# Shaping a minibinder against phospholipase A2 BthA-1

The target is acidic phospholipase A2 BthA-1 from Bothrops jararacussu.

Target sequence: SLWQFGKMINYVMGESGVLQYLSYGCYCGLGGQGQPTDATDRCCFVHDCCYGKVTGCDPKIDSYTYSKKNGDVVCGGDDPCKKQICECDRVATTCFRDNKDTYDIKYWFYGAKNCQEKSEPC

Starting binder: VAEYLREARELAARSDNPEDMLEYLRLMYRARERERRLGKPDPEIDAAGEAVVRRLVRKGFRF

Predicted complex (target, then binder):
């Protein structure tokens, strides 16, 4: 679920990390349109595309099983669809961590008005 | 914790605005982190967070 995604972000990135990604660039947070602004925004674009590939369950509300190992996330459980959702979230949080060095506060609460270019296809 | 939950529920009740719902989520994540630091995790916070997400989905908001 999206609630679990936010908790996973806080685990991987540190306390209150989720606040940095709730509204960032053109793809992090509510909806998505235009071209990703940077590497962090591209993490969110890929995450949105990953959710779009999920069929048979709902990535936003269905809960999955995961564990925490040495700062990393391990997806588990017996439901392949829920595990697929978890893998989308795991990859995105790893992507955020790997691109933290280029995170730019100017894209925080960027606004859809700045995302008017043709939307990039998955 | 109860104070954050009350504020969050009041925000959720008064608006269909996605920005208000995001503020509610923000408050819920902060409440959860505070309870974890104090060693008193409250499963009611997680239940409330999941309920807000379901409400946003029912209203057709995309994340």
């Amino acid at each position: 679920s999206l609630w679990q995604f936010g908790k996973m972000i806080n685990y991987v990135m540190g306390e209150s990390g989720v606040l940095q990604y709730l509204s960032y660039g053109c793809y992090c947070g509510l909806g998505g349109q235009g071209q990703p602004t940077d590497a962090t925004d591209r993490c969110c674009f890929v995450h949105d595309c990953c959710y779009g590939k999920v069929t048979g369950c709902d990535p936003k509300i269905d809960s999955y099983t995961y564990s925490k190992k040495n700062g990393d996330v391990v997806c588990g459980g017996d439901d392949p669809c829920k595990k697929q959702i978890c893998e989308c979230d795991r990859v995105a949080t790893t992507c955020f961590r790997d691109n933290k060095d280029t995170y730019d506060i100017k894209y925080w609460f960027y606004g859809a008005k700045n995302c008017q270019e043709k939307s990039e296809p998955c | 914790v109860a104070e954050y939950l009350r504020e969050a529920r009041e925000l959720a009740a008064r608006s269909d605005n996605p920005e208000d719902m995001l503020e509610y989520l923000r408050l819920m994540y902060r409440a959860r982190e505070r309870e974890r630091r104090l060693g008193k995790p409250d499963p009611e916070i997680d239940a409330a967070g999941e309920a807000v997400v379901r409400r946003l989905v029912r209203k057709g908001f995309r994340f």

All structures and binding effects described here are predicted by computer, and none has been measured.

## Helix 2 and the target's N-terminal helix

What happens when the binder takes D20E and R32H together? Both sit in helix 2, where D20 has no lasting target contact and R32 lies against target K7, near the like charges of K7 and K68.

Prediction: Computed affinity is essentially unchanged, so the starting design remains the baseline, the best design so far. H32 touches target W3 and K7, while E20 stays unengaged. Binder F63 gains target G29 and binder P18 loses target L30, so gains and losses may cancel.

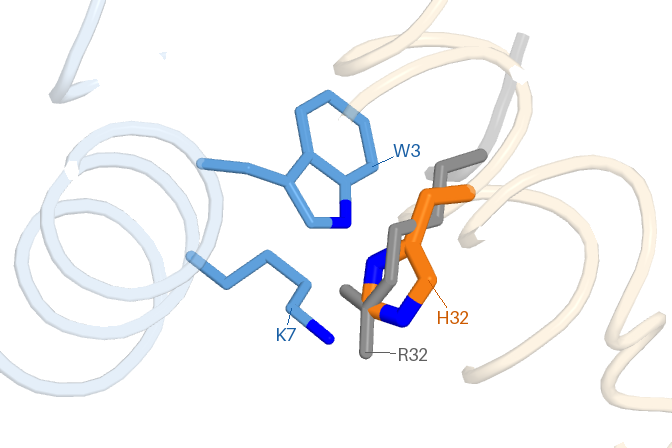
R32H beside target W3 and K7, with the old side chain gray, the new one orange and target residues blue. Only one of the repeated predictions is pictured each time, with dashes for its possible hydrogen bonds; the text goes by what most predictions agree on, which may be fewer bonds.

How does Y29I fare? This helix 2 tyrosine hydrogen-bonds to the backbone of target W3 and rests against W3, G6, K7 and V18.

Prediction: The substitution is expected to diminish binding. The variant cannot be placed reliably on the target, but isoleucine has neither the ring nor the hydroxyl that probably anchors this position.

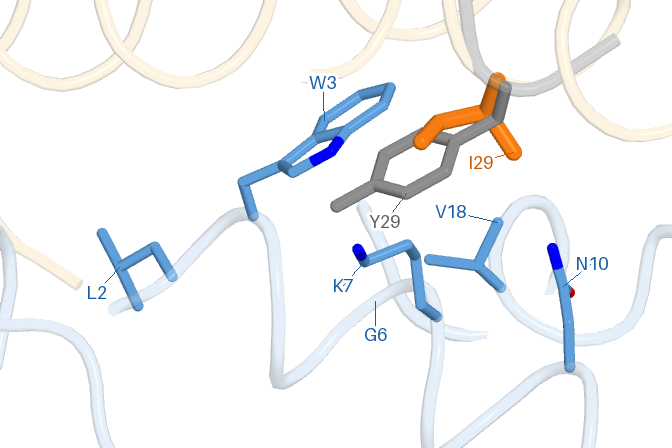
Y29I overlaid on the earlier pose, with target L2, W3, G6, K7, N10 and V18.

What about M28L, next door, where methionine leans on target W3?

Prediction: Modelled affinity increases sharply, and M28L enters the baseline. Leucine also touches W3, and binder R26 picks up target L22. A branched, less flexible side chain may fit the indole ring more snugly and give up less freedom on binding.

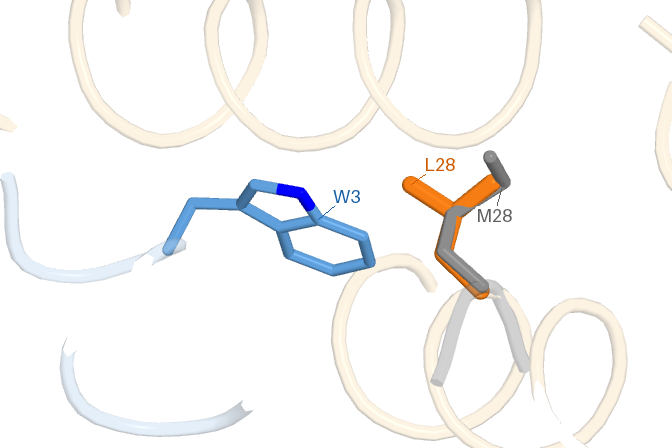
M28L next to target W3.

## Charged edges and the central contacts

What do D46L and R54V do in helix 3? D46 hydrogen-bonds to target W3 and forms a salt bridge with target K7, while R54 lies against target I61.

Prediction: Expected affinity decreases steeply, and no dependable bound structure emerges. Removing the polar links of D46 is a plausible cause, although this step cannot separate the two substitutions.

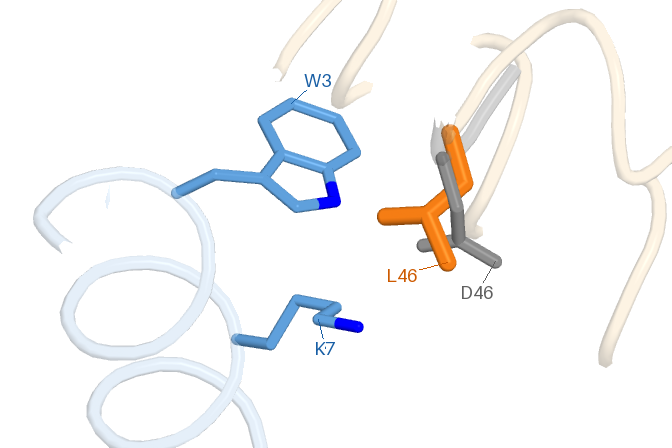
D46L superimposed on the earlier pose, with target W3 and K7.

What follows from the charge reversal E33R? In helix 2, E33 hydrogen-bonds to target N10 and touches target E15 despite their shared negative charge.

Prediction: The reversal is predicted to diminish binding. R33 forms a salt bridge with target E15, but the N10 bond disappears, binder R37 loses its own bridge to E15, and binder R26 leaves target L22. The new ion pair seems merely to displace an existing one.

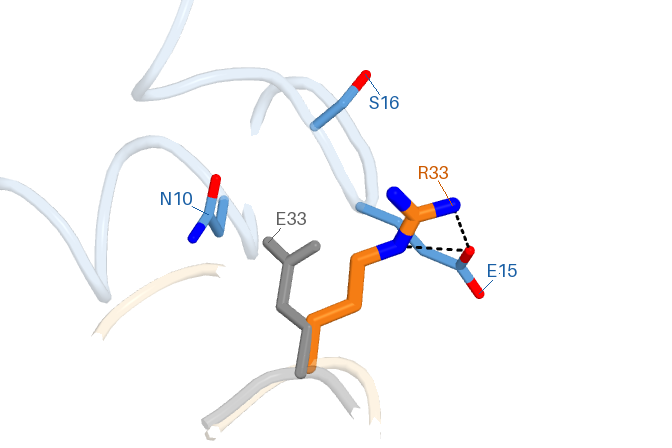
E33R among target N10, E15 and S16.

How does Y29M compare with the tyrosine? In this baseline, Y29 hydrogen-bonds to the backbone of target L2 and W3 and contacts W3, G6 and V18.

Prediction: There is a large decrease in computed affinity. Methionine reaches target W3, G6 and K7, but the backbone bonds and the V18 contact are gone. Together with Y29I, this suggests that hydrophobic bulk cannot stand in for a ring tipped with a hydroxyl.

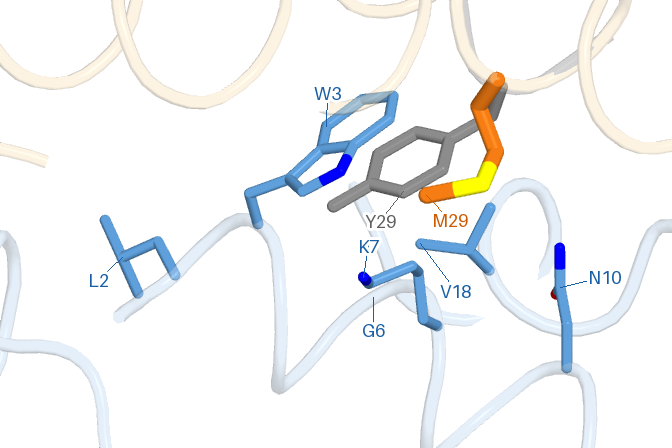
Y29M with target L2, W3, G6, K7, N10 and V18.

What is the effect of P18F, at the start of helix 2, where proline meets target L30?

Prediction: Modelled affinity decreases. Phenylalanine meets L30 too, so the contacts offer no explanation. Proline often suits the first turn of a helix, which could matter here.

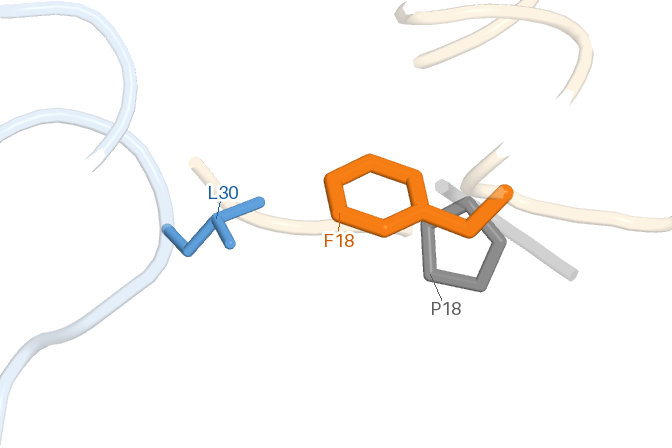
P18F beside target L30.

What does R54A do to the helix 3 position that rests on target I61?

Prediction: The shorter side chain is expected to diminish binding. Alanine only grazes I61, suggesting that arginine's long hydrocarbon stem supplies useful packing.

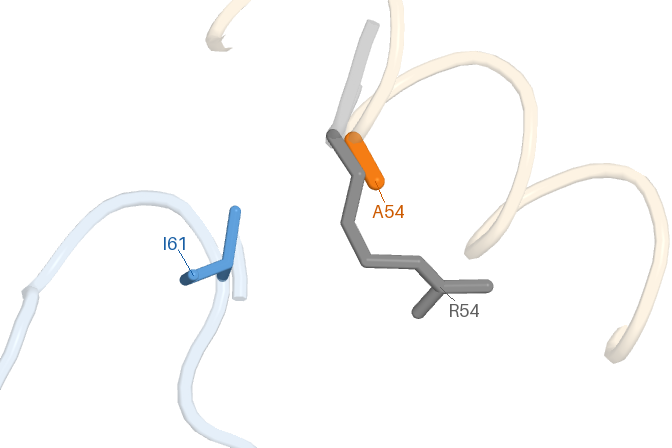
R54A near target I61.

And L28A, which trims the leucine lying against target W3?

Prediction: Computed affinity decreases dramatically. Alanine still touches W3, but presumably covers much less of it. Since leucine also outperforms methionine, both size and shape appear to count at this position.

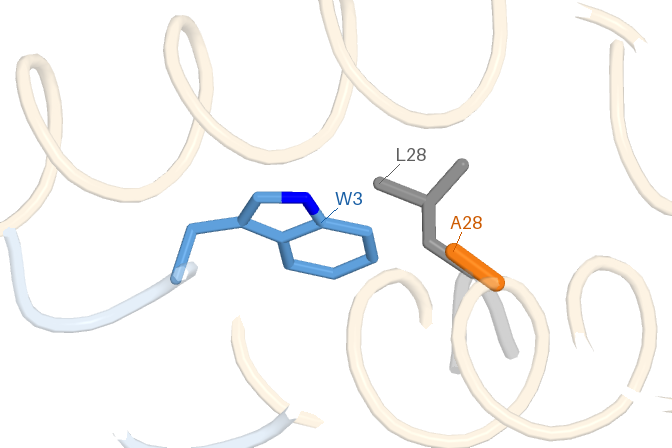
L28A alongside target W3.

## Helix 3 and the flanks of helix 2

What comes of V57I, in helix 3, where valine contacts target K60 and I61?

Prediction: This small addition is predicted to diminish binding greatly. Isoleucine keeps K60 but loses I61, while binder R26 and R30 lose target L22 and L19, respectively. Those changes on another helix suggest that the extra bulk nudges the whole binder.

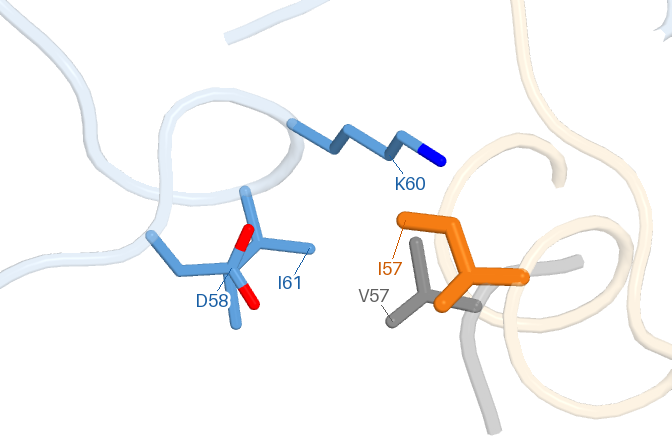
V57I with target D58, K60 and I61.

How does the interface respond to E50D? This helix 3 glutamate hydrogen-bonds to target S1 and sits against target W3.

Prediction: Expected affinity decreases. Aspartate preserves both interactions, and only the contact between binder R26 and target L22 is lost. The cause is unclear, though a shorter side chain may reach the same partners less comfortably.

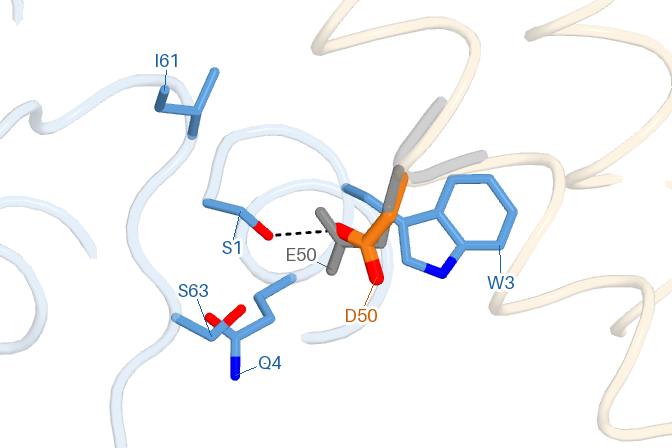
E50D amid target S1, W3, Q4, I61 and S63.

What if helix 2 takes both R26V and R37M? R26 lies across target L19 and L22, and R37 forms a salt bridge with target E15.

Prediction: The pair is modelled to diminish binding. V26 retains only L19, M37 has no stable partner, and binder R30 loses target L19. Reduced packing and the missing salt bridge could each contribute.

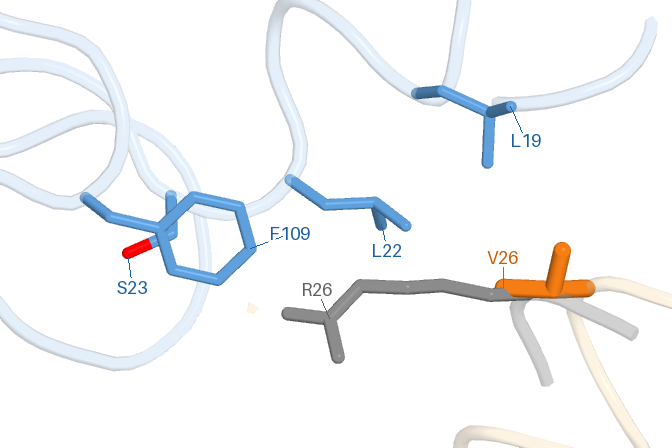
R26V with target L19, L22, S23 and F109.

Does E23R matter, given that this helix 2 glutamate makes no persistent contact with the target?

Prediction: Computed affinity increases, and E23R joins the baseline. Arginine makes no persistent contact either, so direct interactions do not explain the gain. Longer-range attraction to an acidic target is one possibility.

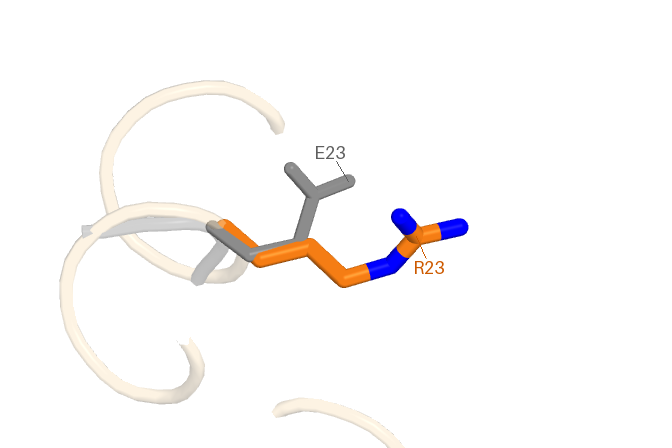
E23R, with no target residue close enough to draw.

## The C-terminal tail and the surroundings of target W3

What results from combining E50F with F63W? E50 bonds to target S1 and touches W3, while F63, at the tip of the binder's tail, touches target L2.

Prediction: Modelled affinity decreases severely, and the variant's position on the target is uncertain. Phenylalanine cannot make the side-chain bond to S1, and tryptophan may crowd the tail, but neither substitution can be singled out.

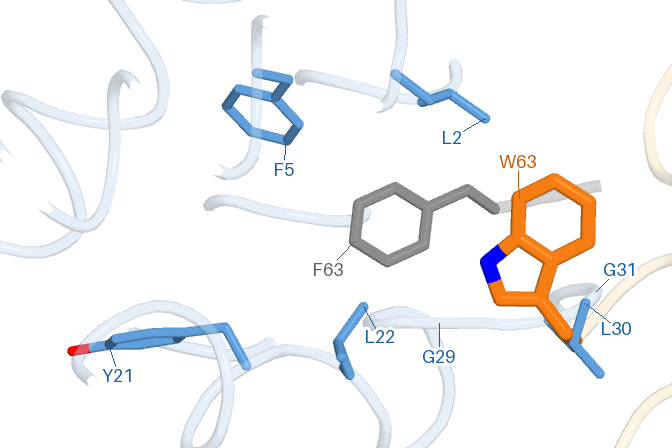
F63W overlaid on the earlier pose, with target L2, F5, Y21, L22 and G29 to G31.

What does R32W bring to helix 2, where arginine presses against the similarly charged target K7?

Prediction: Expected affinity holds about level, and the baseline keeps its arginine. Tryptophan contacts target W3 and K7, and binder E33 gains hydrogen bonds to target S16. As in the step containing R32H, removing the like charge and adding a contact gives no clear advantage.

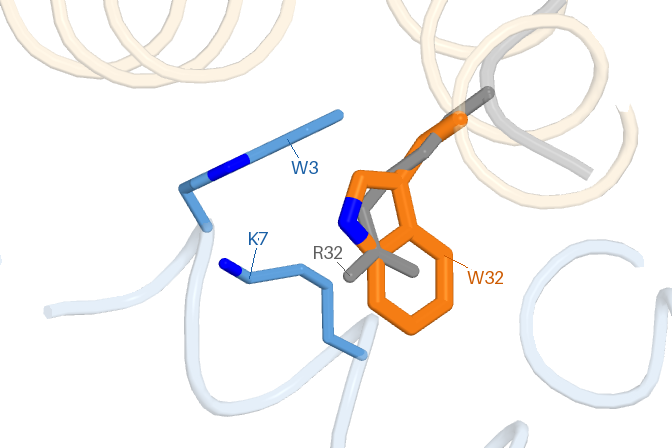
R32W beside target W3 and K7.

What happens when R32W comes with K59F? R32 lies against target K7, whereas K59, near the end of helix 3, has no regular target partner.

Prediction: Together they are predicted to boost binding, and both enter the baseline. W32 again contacts target W3 and K7, and F59 just brushes target L30. Binder E33 bonds to target S16 and binder Y29 gains target L22, though binder V57 loses target I61. Because R32W alone is neutral, K59F appears to make the difference, at least alongside W32.

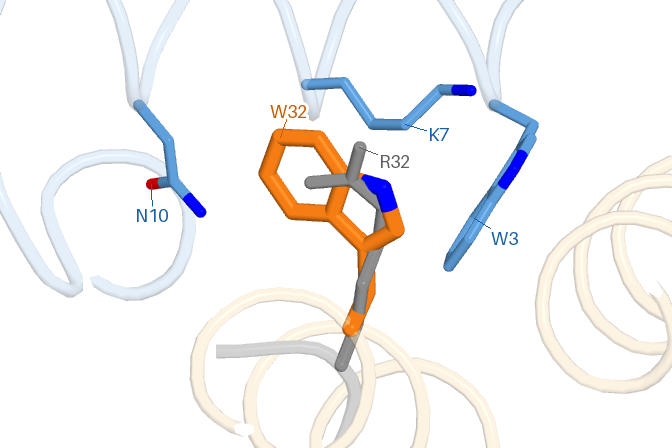
R32W with target W3, K7 and N10.

How does V53I play out in helix 3, where valine nestles against target L2 and W3?

Prediction: Computed affinity scarcely moves, so valine stays. Isoleucine keeps both contacts, and binder W32 adds target N10. There seems to be room for an extra carbon here, unlike at position 57.

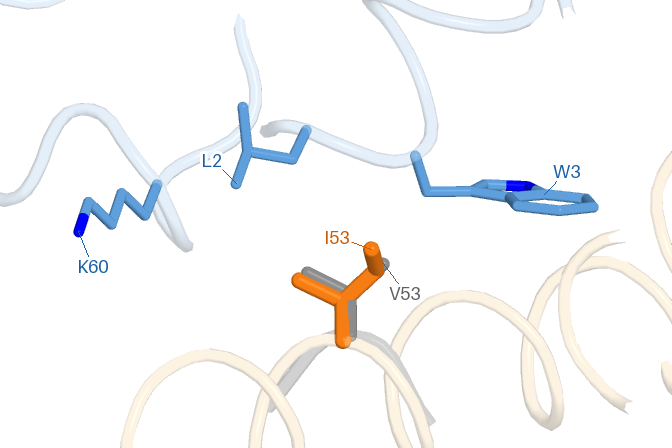
V53I near target L2, W3 and K60.

What about F59M, replacing the helix 3 ring that skims target L30?

Prediction: Modelled affinity decreases sharply. Methionine makes no lasting target contact. Binder G60 loses its backbone hydrogen bond with target G31, binder F61 leaves target L22, and binder R26 loses its bond to target S23. The ring may help position the neighbouring tail in a way that flexible methionine or lysine does not.

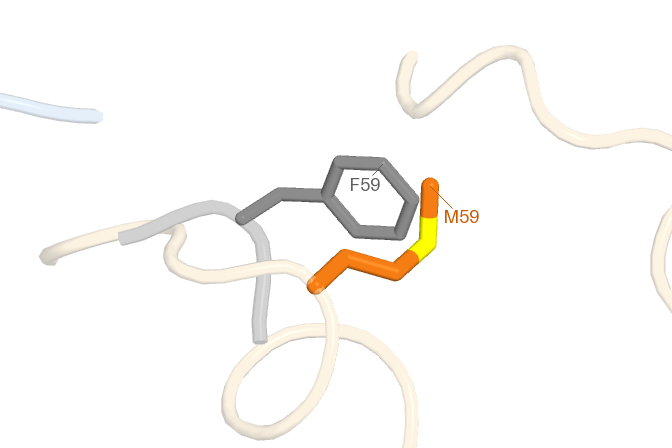
F59M, with the old binder overlaid on the new pose and no target residue close enough to draw.

What is the effect of E44N with F63L? E44, in helix 3, has no consistent target contact. In the current baseline, F63 sits among target L2, F5, G6, I9, V18, Y21 and L22, and its backbone bonds to that of target G29.

Prediction: This step is expected to diminish binding. N44 remains unengaged. L63 keeps the backbone bond but touches only target F5, I9 and L22. An underfilled hydrophobic pocket is the likely reason, although a contribution from E44N cannot be excluded.

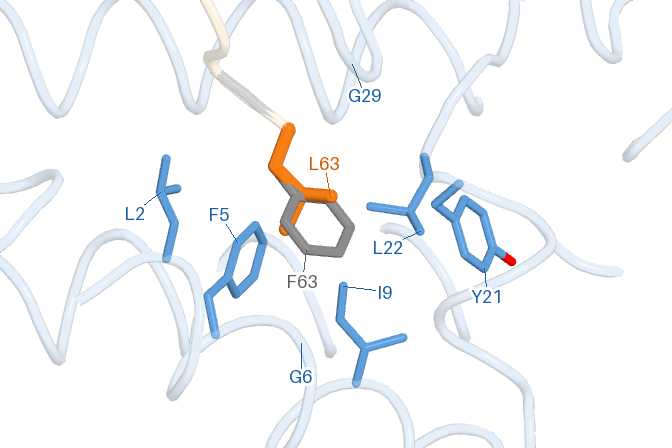
F63L among target L2, F5, G6, I9, Y21, L22 and G29.

## The whole interface

The best design overall carries E23R, M28L, R32W and K59F. Its predicted affinity is far higher than that of the starting binder, and its interface is modelled with confidence.

Final binder: VAEYLREARELAARSDNPEDMLRYLRLLYRAWERERRLGKPDPEIDAAGEAVVRRLVRFGFRF

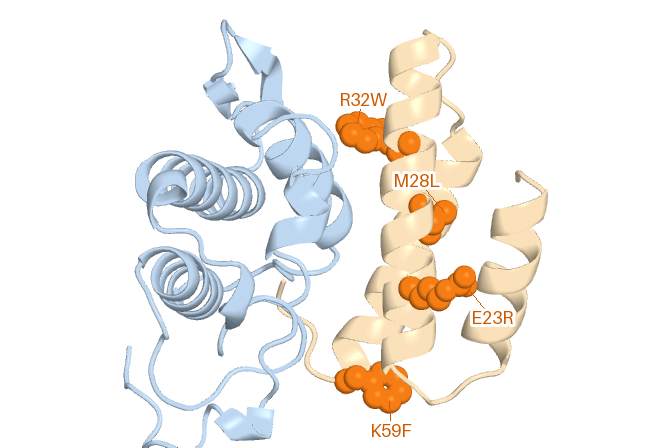
The final complex, with the target pale blue, the binder pale orange and side chains that differ from the start shown as orange spheres.

The predictions favor a binder that closely surrounds target W3. That calls for leucine at binder position 28, tyrosine at 29 to combine packing with backbone hydrogen bonds, and valine or isoleucine at 53. Glutamate is preferred to aspartate at 50. Binder D46 adds polar links to target W3 and K7, though its contribution is not isolated.

The tail forms another anchor in the model. Its backbone pairs with target G29 and G31, binder R62 makes a salt bridge with target D48, and binder F63 fills a hydrophobic pocket. Phenylalanine at 59 and arginine at 23 are favored despite little or no direct contact. Around the edges, the preferred binder keeps P18, R54 and V57, with E33 bonding to target N10 and R37 pairing with target E15. Position 32 is comparatively tolerant.

The predictions argue against shrinking binder residues 28 or 54, enlarging 18 or 57, trading the rings at 29 or 59 for nonaromatic side chains, and adding a salt bridge at 33 at the expense of the polar contacts already there.